Tuning an antibody against lymphotoxin-alpha

The target was lymphotoxin-alpha from Notamacropus eugenii: APNPDNSHSSSPAPPQTAQHLSQKSLKRETLKPAAHLVGDPSVQDSIHWRANTDHAFLRHGFSLSNNSLLVPTSGLYFVYSQVVFSGASCSEITPTLLYLSHEVLLFSSKYQVHVPLLSAQKSVCSGTQGPWMRSVYQGAVFLLTQGDRLSTYTDGVSHLLQSPSSVFFGAFAL

The starting antibody Fv, numbered sequentially along each chain, was: VH: QITLKESGPTLVKPTQTLTLTCTVSGFSLTNYRIHWIRQPPGKALEWLGVIFSGDQKSYNAAFMSRLTITKDNSKNQVVLTMNNMDPVDTATYYCARSESTLYYFDYWGQGTLVTVSS VL: DIQMTQSPSSLSASVGDRVTITCKASQDVSNRLAWYQQKPGKAPKLLIYDASSLHTGVPDRFSGSGYGTDFTFTISSLQPEDIATYFCQQNYFLLATFGQGTKLEIK

Backbone model:
């Protein structure tokens, strides 16, 4: 009986349309907006975000203006930020609680107002002795609209441990 | 005891600049945010802006071209400056505090009526 | 801007009555709604935050409920000292907006 093995592999290569869609899907993945910002330690009375250092970046349409990330396309985004607070001993006159906070705010292009997306608060000096440190990391997925802006507000900036690994802010499309 | 008290002129002429001072006691301005809110006669309260526990600020867009909020933590004072006053700016002006991540106002000043007229 | 519509604009009731005031937001504000009491010539006083949580020192005859756009403030048994104007305020956005108020009087 003949052996058909060398003449009739009609196992289809993926259709040309499927290979084309695969290449389009890969291009879409490489074009997904992403941003990672780090704080500028030379600015003392607020966090000034930078994208021009070794590990910070803006990619695929994200831009930074007025200390805010401009969302380039509508879709789902993971939004995140971290700050680290530190200070000396809490042995001032009387123990007074120090409230520290960090928030990520959305300026909604639809509503033209700010909306808090991520909020965290820490308190210190309620019996704490010696040097102290508090890390605040937040991240979640949000449905964002093209033209939305992401920014941060921080209470306790004078206590920030300003380093690229400690103070950062970013987002990326899913 | 937590208190806030607004002080400044009660009569201002049109085009003049209003300066109001909010003096706080019983808490530190380094731990709380201070807002300015006004109530025109017979109308709802209007939020004007906030100064955060640091020096970050946010203003109501309707007023932001004429508003400045500043503070001096060592004097326990927050200052509202509003340029180019008009008779429609006649209102009772309040300062109020909020906790750092909360946008409701747990303590208010008594308010001061500012009349803008010739 | 988010509009807060409060009703009724005024209300007259007897001591011991149950009083209900409503507040409607022009868009979803989650549970981010506060209620204030303001007596004539006095500062507003926070009663309720996050729609239903009583602020420290507020009597438990005051209550609030709601989520999204429709909110209710209730005094379970009206007392003479409750004569005041009551306001709602959304705090979902940084730009706070307020209801026009409900003036409450005792018969």
């Amino acid at each position: 009986a003949p052996n058909p093995d060398n003449s009739h592999s009609s196992s289809p290569a993926p259709p040309q349309t499927a290979q084309h869609l695969s290449q389009k899907s890969l291009k879409r993945e490489t074009l997904k907006p992403a941003a990672h910002l780090v704080g500028d330690p030379s600015v003392q009375d607020s966090i000034h975000w930078r994208a021009n250092t070794d590990h910070a970046f803006l990619r695929h349409g994200f831009s930074l203006s007025n200390n805010s990330l401009l969302v380039p396309t509508s879709g789902l985004y993971f939004v995140y930020s971290q700050v680290v607070f530190s200070g000396a001993s809490c042995s001032e006159i009387t123990p007074t609680l120090l409230y520290l906070s960090h928030e990520v705010l959305l300026f909604s292009s639809k509503y033209q107002v700010h909306v808090p997306l991520l909020s965290a608060q820490k308190s210190v000096c309620s019996g704490t002795q010696g040097p102290w440190m508090r890390s605040v990391y937040q991240g979640a997925v949000f449905l964002l609209t093209q033209g939305d802006r992401l920014s941060t507000y921080t209470d306790g900036v004078s206590h920030l441990l300003q380093s690229p690994s400690s103070v950062f802010f970013g987002a990326f499309a899913l | 005891q937590i208190t806030l008290k607004e002080s400044g002129p009660t009569l201002v002429k049109p085009t003049q600049t209003l300066t109001l001072t909010c003096t706080v006691s019983g808490f530190s301005l380094t731990n709380y945010r201070i807002h300015w809110i006004r109530q025109p006669p017979g109308k709802a309260l209007e939020w004007l802006g906030v100064i955060f526990s640091g020096d970050q600020k946010s203003y109501n867009a309707a007023f932001m071209s004429r508003l400045t909020i500043t503070k001096d933590n060592s004097k326990n004072q927050v200052v509202l400056t509003m340029n180019n006053m008009d008779p429609v700016d006649t209102a009772t002006y309040y300062c109020a505090r909020s906790e750092s991540t909360l946008y409701y106002f747990d303590y208010w000043g008594q308010g001061t009526l500012v009349t803008v007229s010739s | 801007d988010i509009q807060m519509t409060q009703s009724p604009s005024s209300l007259s009731a007897s001591v011991g009555d149950r009083v209900t005031i409503t507040c409607k937001a022009s868009q979803d504000v989650s549970n981010r709604l506060a209620w204030y009491q303001q007596k004539p010539g006095k500062a507003p006083k926070l009663l309720i935050y996050d729609a239903s949580s009583l602020h420290t020192g507020v009597p438990d005859r005051f209550s609030g409920s709601g989520y999204g756009t429709d909110f209710t403030f209730t005094i379970s048994s009206l007392q003479p000292e409750d004569i005041a104007t009551y306001f709602c305020q959304q705090n979902y956005f940084l730009l706070a907006t307020f209801g026009q108020g409900t003036k409450l009087e005792i018969k």

All structures and outcomes here came from computed predictions, and none was measured.

The first mutant was heavy Y103D + light L94Y. Heavy Tyr103 had hydrogen-bonded to target Glu103 and rested against it and Pro116, while light Leu94 lay against target His114, sharing a backbone hydrogen bond. The variant was predicted to bind far worse than the starting design, which remained the current lead. No reliable bound structure emerged. An aspartate beside Glu103 could have caused charge repulsion, but the two mutations' effects could not be separated.

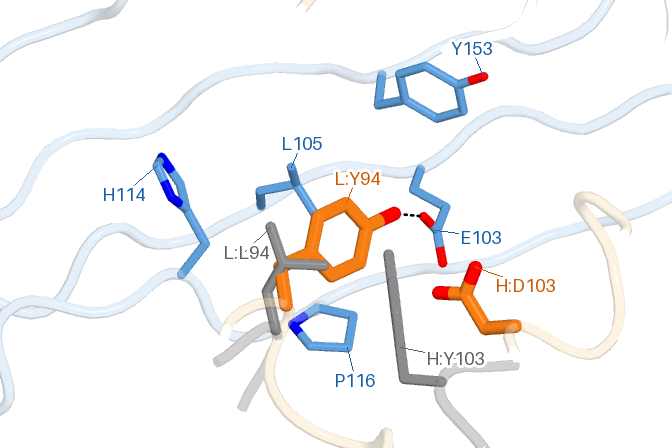
Heavy Y103D + light L94Y, with old side chains gray, new ones orange, and target Glu103, Leu105, His114, Pro116 and Tyr153 blue. Here and below, any dashes link polar atoms that lie close in one sampled model; the text counts only contacts that most of the models share.

Light L94M changed only that leucine beside target His114. This mutant fell far short of the current lead in predicted binding and could not be placed confidently on the target. Methionine offers the same backbone groups, so the branched shape of leucine may have been what held the backbone pairing in place.

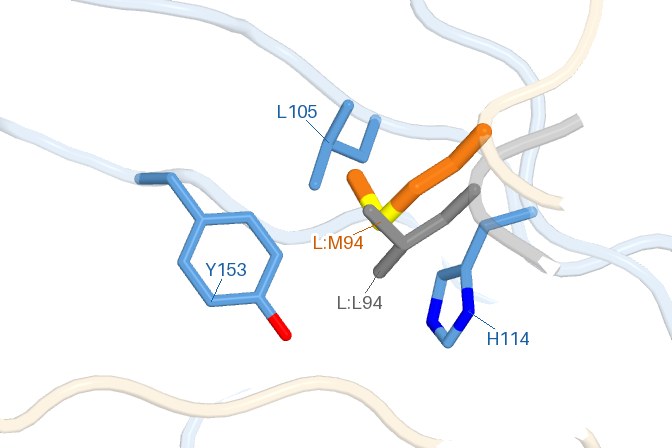
Light L94M near target Leu105, His114 and Tyr153.

Light F93T replaced the neighboring CDR-L3 phenylalanine, which had touched target Val113 and Val115. By the model's reckoning, the variant was a stronger binder, and it became the current lead. Light Thr93 touched only Val113. A small, beta-branched residue may have fitted this target strand more comfortably, although the contacts alone did not explain the gain.

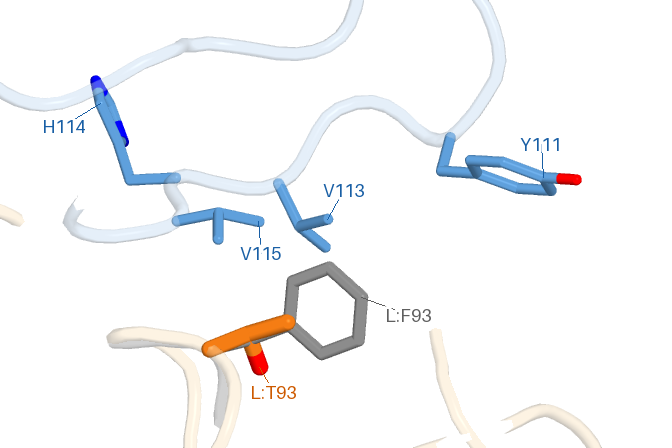
Light F93T beside target Tyr111, Val113, His114 and Val115.

Heavy Q56S shortened a CDR-H2 glutamine that had hydrogen-bonded to the backbone of target Thr152 and Thr154 and leaned on Tyr153. In the prediction, it performed much worse than the current lead. Its position on the target was uncertain, but serine was probably too short to replace either the hydrogen bonds or the packing.

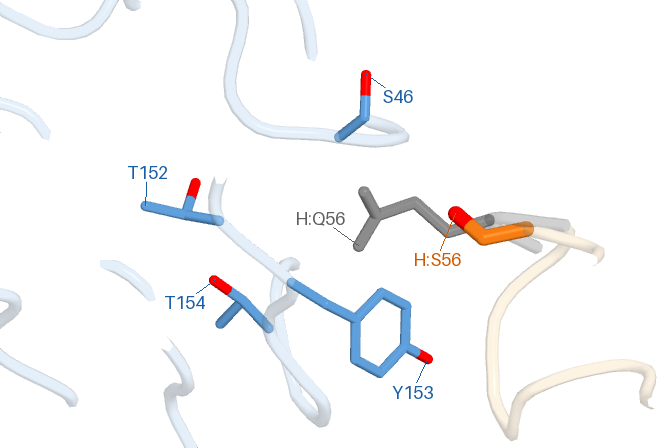
Heavy Q56S with target Ser46, Thr152, Tyr153 and Thr154.

Next came heavy G54N + T101V. Heavy Gly54 had only grazed target Asp45 and Asp155, whereas heavy Thr101 sat against target Glu103 and Ser119 and hydrogen-bonded to Gln121. The computed outcome was a steep decline in binding, with no dependable structure. Valine resembles threonine in shape but lacks a hydroxyl for this polar patch. Losing glycine's flexibility could also have strained CDR-H2.

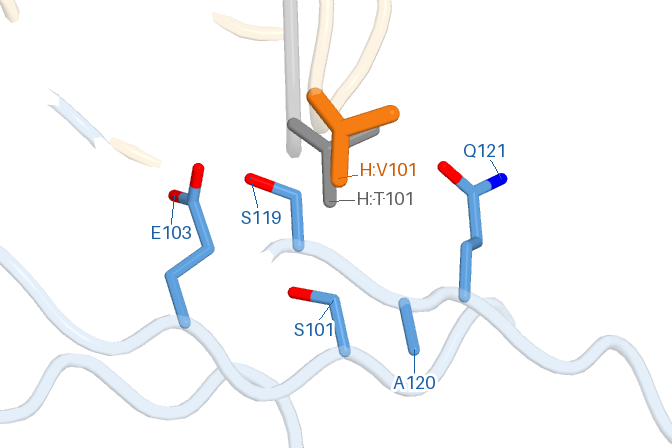
Heavy T101V among target Ser101, Glu103, Ser119, Ala120 and Gln121.

Heavy R33F exchanged the CDR-H1 arginine that formed salt bridges with target Glu103 and Asp155. It yielded a far looser predicted binder, and the model settled on no clear arrangement. The likely reason was that a neutral ring could not balance two neighboring carboxylates as arginine had.

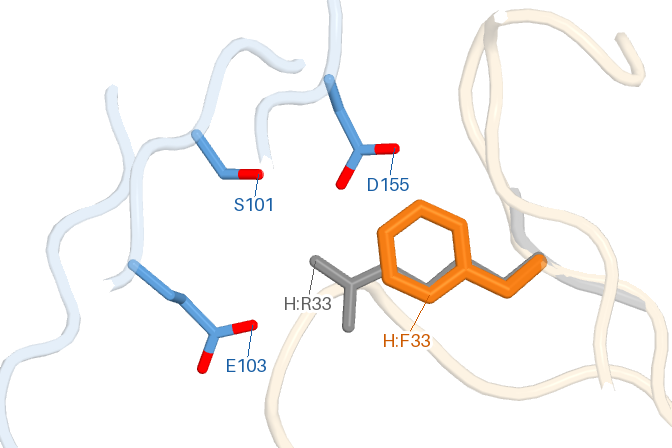
Heavy R33F, overlaid on the earlier design's pose, with target Ser101, Glu103 and Asp155.

Heavy S53G + Y103F altered two other partners of those acids. Heavy Ser53 had hydrogen-bonded to target Asp155 through both backbone and side chain, and heavy Tyr103 had bonded to target Glu103 while touching Pro116. The variant was predicted to bind much worse, and its placement was unresolved. Each mutation removed a hydroxyl facing a carboxylate, so either or both could have been responsible.

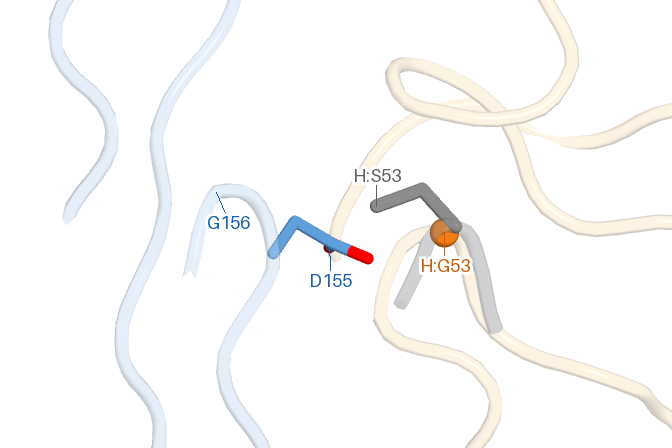
Heavy S53G, overlaid on the earlier design's pose, with target Asp155 and Gly156.

Heavy Y103R put arginine in place of the same tyrosine at target Glu103 and Pro116. It roughly matched the current lead in modelled binding and was not kept. Heavy Arg103 formed a salt bridge with Glu103 and still touched Pro116. Nearby, heavy Ser100 gained a hydrogen bond to target Ser101, and heavy Thr101 lost contact with target Ser119. The position seemed to accept different long side chains able to donate a hydrogen bond.

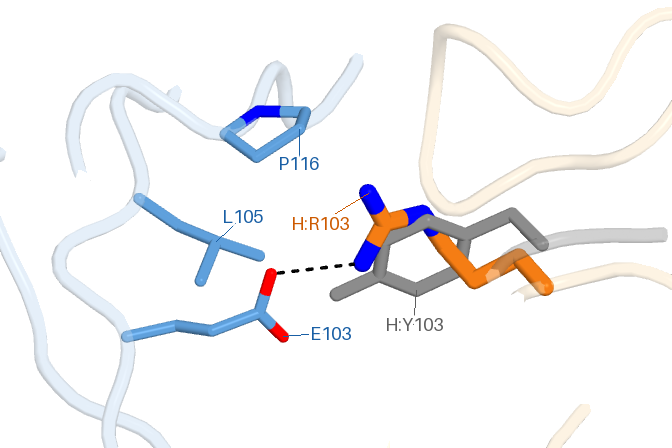
Heavy Y103R with target Glu103, Leu105 and Pro116.

Light Y92F took the hydroxyl off a tyrosine resting on target Val115. The model judged it about as good a binder as the current lead, which stayed unchanged. Light Phe92 only brushed target Val115 and Pro116, suggesting that neither the hydroxyl nor close packing here contributed much.

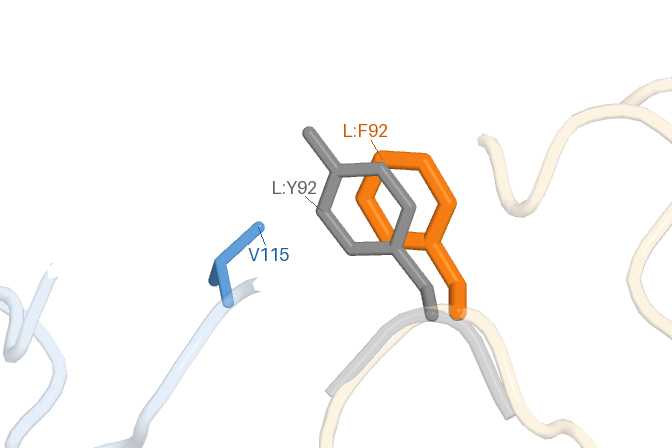
Light Y92F next to target Val115.

Heavy Q56T + light Y92W changed both the glutamine spanning target Thr152 to Thr154 and the tyrosine on target Val115. Against the target, the pair was predicted to perform far worse than the current lead. No trustworthy structure resulted. Threonine, like serine, may have lacked the reach needed at heavy position 56, though the bulky tryptophan could also have interfered.

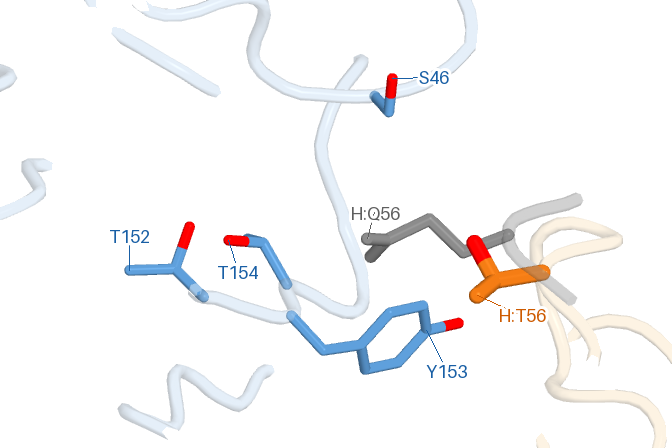
Heavy Q56T with target Ser46, Thr152, Tyr153 and Thr154.

Heavy Q56F swapped that glutamine, with its two bonds to the target backbone and its Tyr153 contact, for an aromatic ring. The predicted outcome was an improvement in binding, and this became the current lead. Heavy Phe56 nestled against target Leu105, His114 and Tyr153. New hydrogen bonds joined the heavy Gly54 backbone to target Tyr153, heavy Ser58 to target His114, and heavy Ser100 to target Ser101. Meanwhile, heavy Asn31 lost its bonds to the backbone of target Leu97 and Tyr99, and heavy Ser53 lost its backbone bond to target Asp155. Covering a largely nonpolar patch apparently repaid the loss of glutamine's hydrogen bonds, as a short side chain could not.

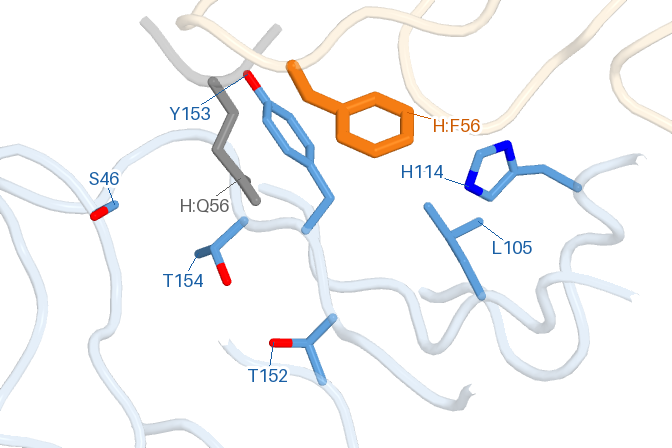
Heavy Q56F among target Ser46, Leu105, His114, Thr152, Tyr153 and Thr154.

Heavy F56Y + light L95Y added a hydroxyl to the ring on target Leu105, His114 and Tyr153, and enlarged a leucine touching target Val113. Together they yielded a much looser binder in the model, with no convincing placement. Burying the hydroxyl might have been costly, or light Tyr95 might have crowded the interface.

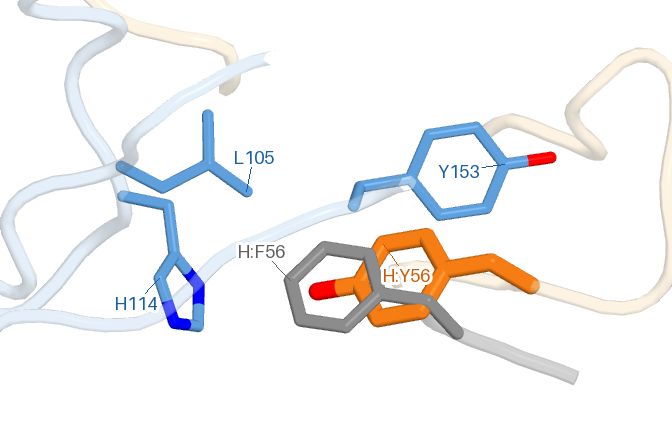
Heavy F56Y with target Leu105, His114 and Tyr153.

Heavy F52M replaced the other CDR-H2 phenylalanine lying against target Tyr153. The variant was expected to bind far worse. Heavy Met52 still touched Tyr153, and heavy Arg33 now did too, so the contacts did not account for the drop. A flat, rigid ring may simply have matched the tyrosine better than a flexible chain.

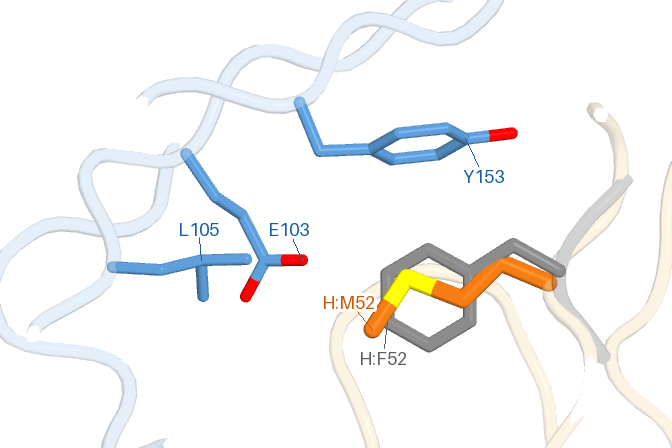
Heavy F52M with target Glu103, Leu105 and Tyr153.

Heavy S58D + S100P changed two serines, the first hydrogen-bonded to target His114 and the second to target Ser101 and Asp155. This mutant outperformed the current lead in predicted binding and took its place. Heavy Asp58 kept the His114 bond and added packing there, while heavy Pro100 traded serine's bonds for a contact with Asp155. Heavy Tyr103 also settled against target Glu103, and light Tyr92 replaced light Thr93 on target Val115. Aspartate may have been a better partner for histidine, and proline may have stiffened CDR-H3, but neither was tested alone.

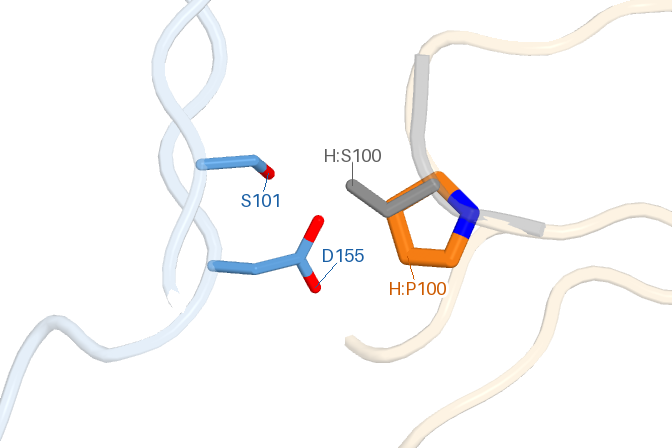
Heavy S100P beside target Ser101 and Asp155.

Heavy D58R + L102Q reversed the charge of the aspartate bonded to target His114 and replaced a leucine that only skimmed target Gln121. By the model's reckoning, it was a far weaker binder than the current lead. Heavy Arg58 touched His114 without a hydrogen bond, and heavy Gln102 made no lasting contact. Heavy Phe56 slipped off His114 and heavy Pro100 off target Asp155, although heavy Asn31 reached target Leu97 and light Gln27 reached target Tyr111. Disruption around His114 was a plausible cause, but the leucine could also have been supporting its loop.

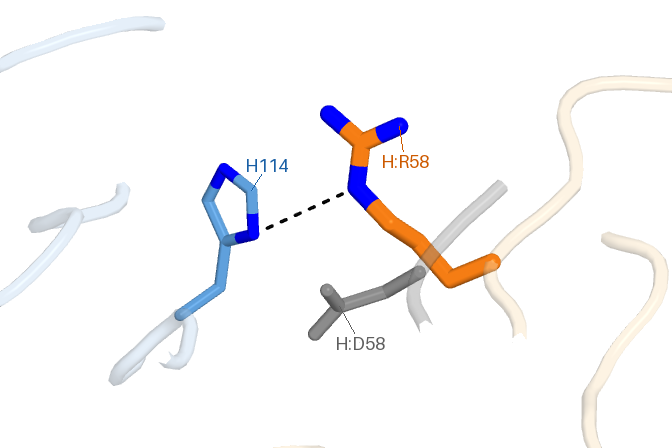
Heavy D58R next to target His114.

Heavy P100R + light L94W enlarged the proline on target Asp155 and the leucine on target His114 and Pro116. It was predicted to perform much worse than the current lead. Heavy Arg100 lay against target Tyr99, Ser101 and Asp155 without forming a salt bridge. Light Trp94 touched target Leu105, His114 and Pro116 but lost the backbone hydrogen bond. Elsewhere, heavy Asp58 and light Gln27 gained hydrogen bonds, while heavy Tyr103 and light Tyr92 lost some packing. The missing backbone bond fitted the earlier sensitivity of light position 94, though the arginine may have shared the blame.

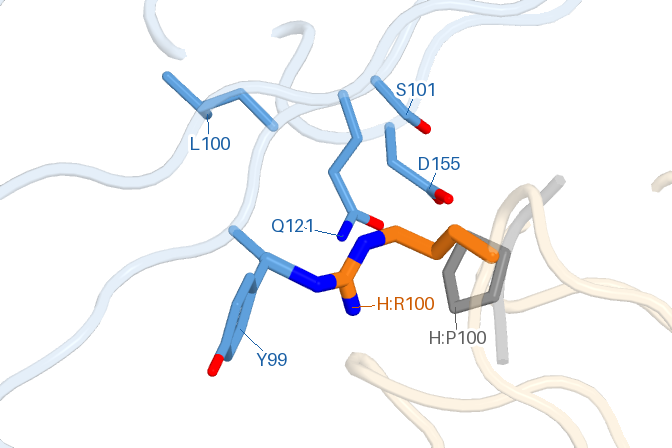
Heavy P100R among target Tyr99, Leu100, Ser101, Gln121 and Asp155.

The best design overall carried light F93T and heavy Q56F + S58D + S100P. It had a confidently modelled interface and was predicted to bind far better than the start. Its sequence was: VH: QITLKESGPTLVKPTQTLTLTCTVSGFSLTNYRIHWIRQPPGKALEWLGVIFSGDFKDYNAAFMSRLTITKDNSKNQVVLTMNNMDPVDTATYYCARSEPTLYYFDYWGQGTLVTVSS VL: DIQMTQSPSSLSASVGDRVTITCKASQDVSNRLAWYQQKPGKAPKLLIYDASSLHTGVPDRFSGSGYGTDFTFTISSLQPEDIATYFCQQNYTLLATFGQGTKLEIK

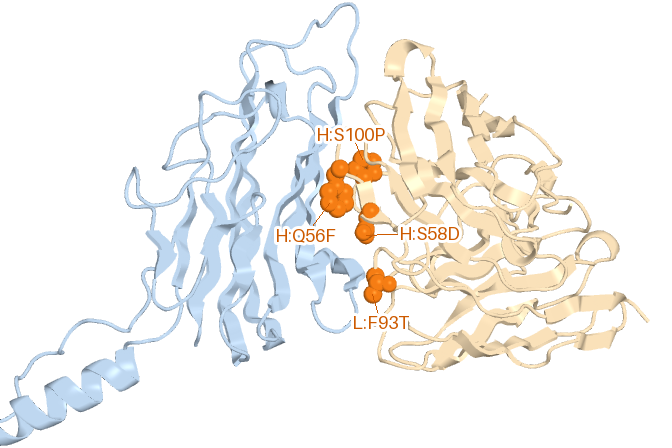
The whole final complex, with the target pale blue, the binder pale orange and side chains that differ from the start as orange spheres.

For this target, the predictions favored a binder that met the acidic pair Glu103 and Asp155 with positive charge and hydrogen-bond donors: arginine at heavy 33, serine at heavy 53, and tyrosine or arginine at heavy 103. Heavy Thr101 supplied a hydroxyl for target Gln121. The patch formed by target Leu105, His114 and Tyr153 was best served by phenylalanines at heavy 52 and 56, and heavy Asp58 and Pro100 were favored as a pair. Along target Val113 to Pro116, the preferred arrangement was a compact threonine at light 93 followed by two leucines, with light Leu94 bonded backbone to backbone with His114. Light 92 accepted either tyrosine or phenylalanine.

The clearest things to avoid were a neutral ring at heavy 33, a short side chain at heavy 56, and methionine at heavy 52 or light 94. Paired mutations argued more tentatively against removing the hydroxyls around the target's acids, placing an acid at heavy 103 or arginine at heavy 58, and crowding light 94 or 95 with large aromatic rings.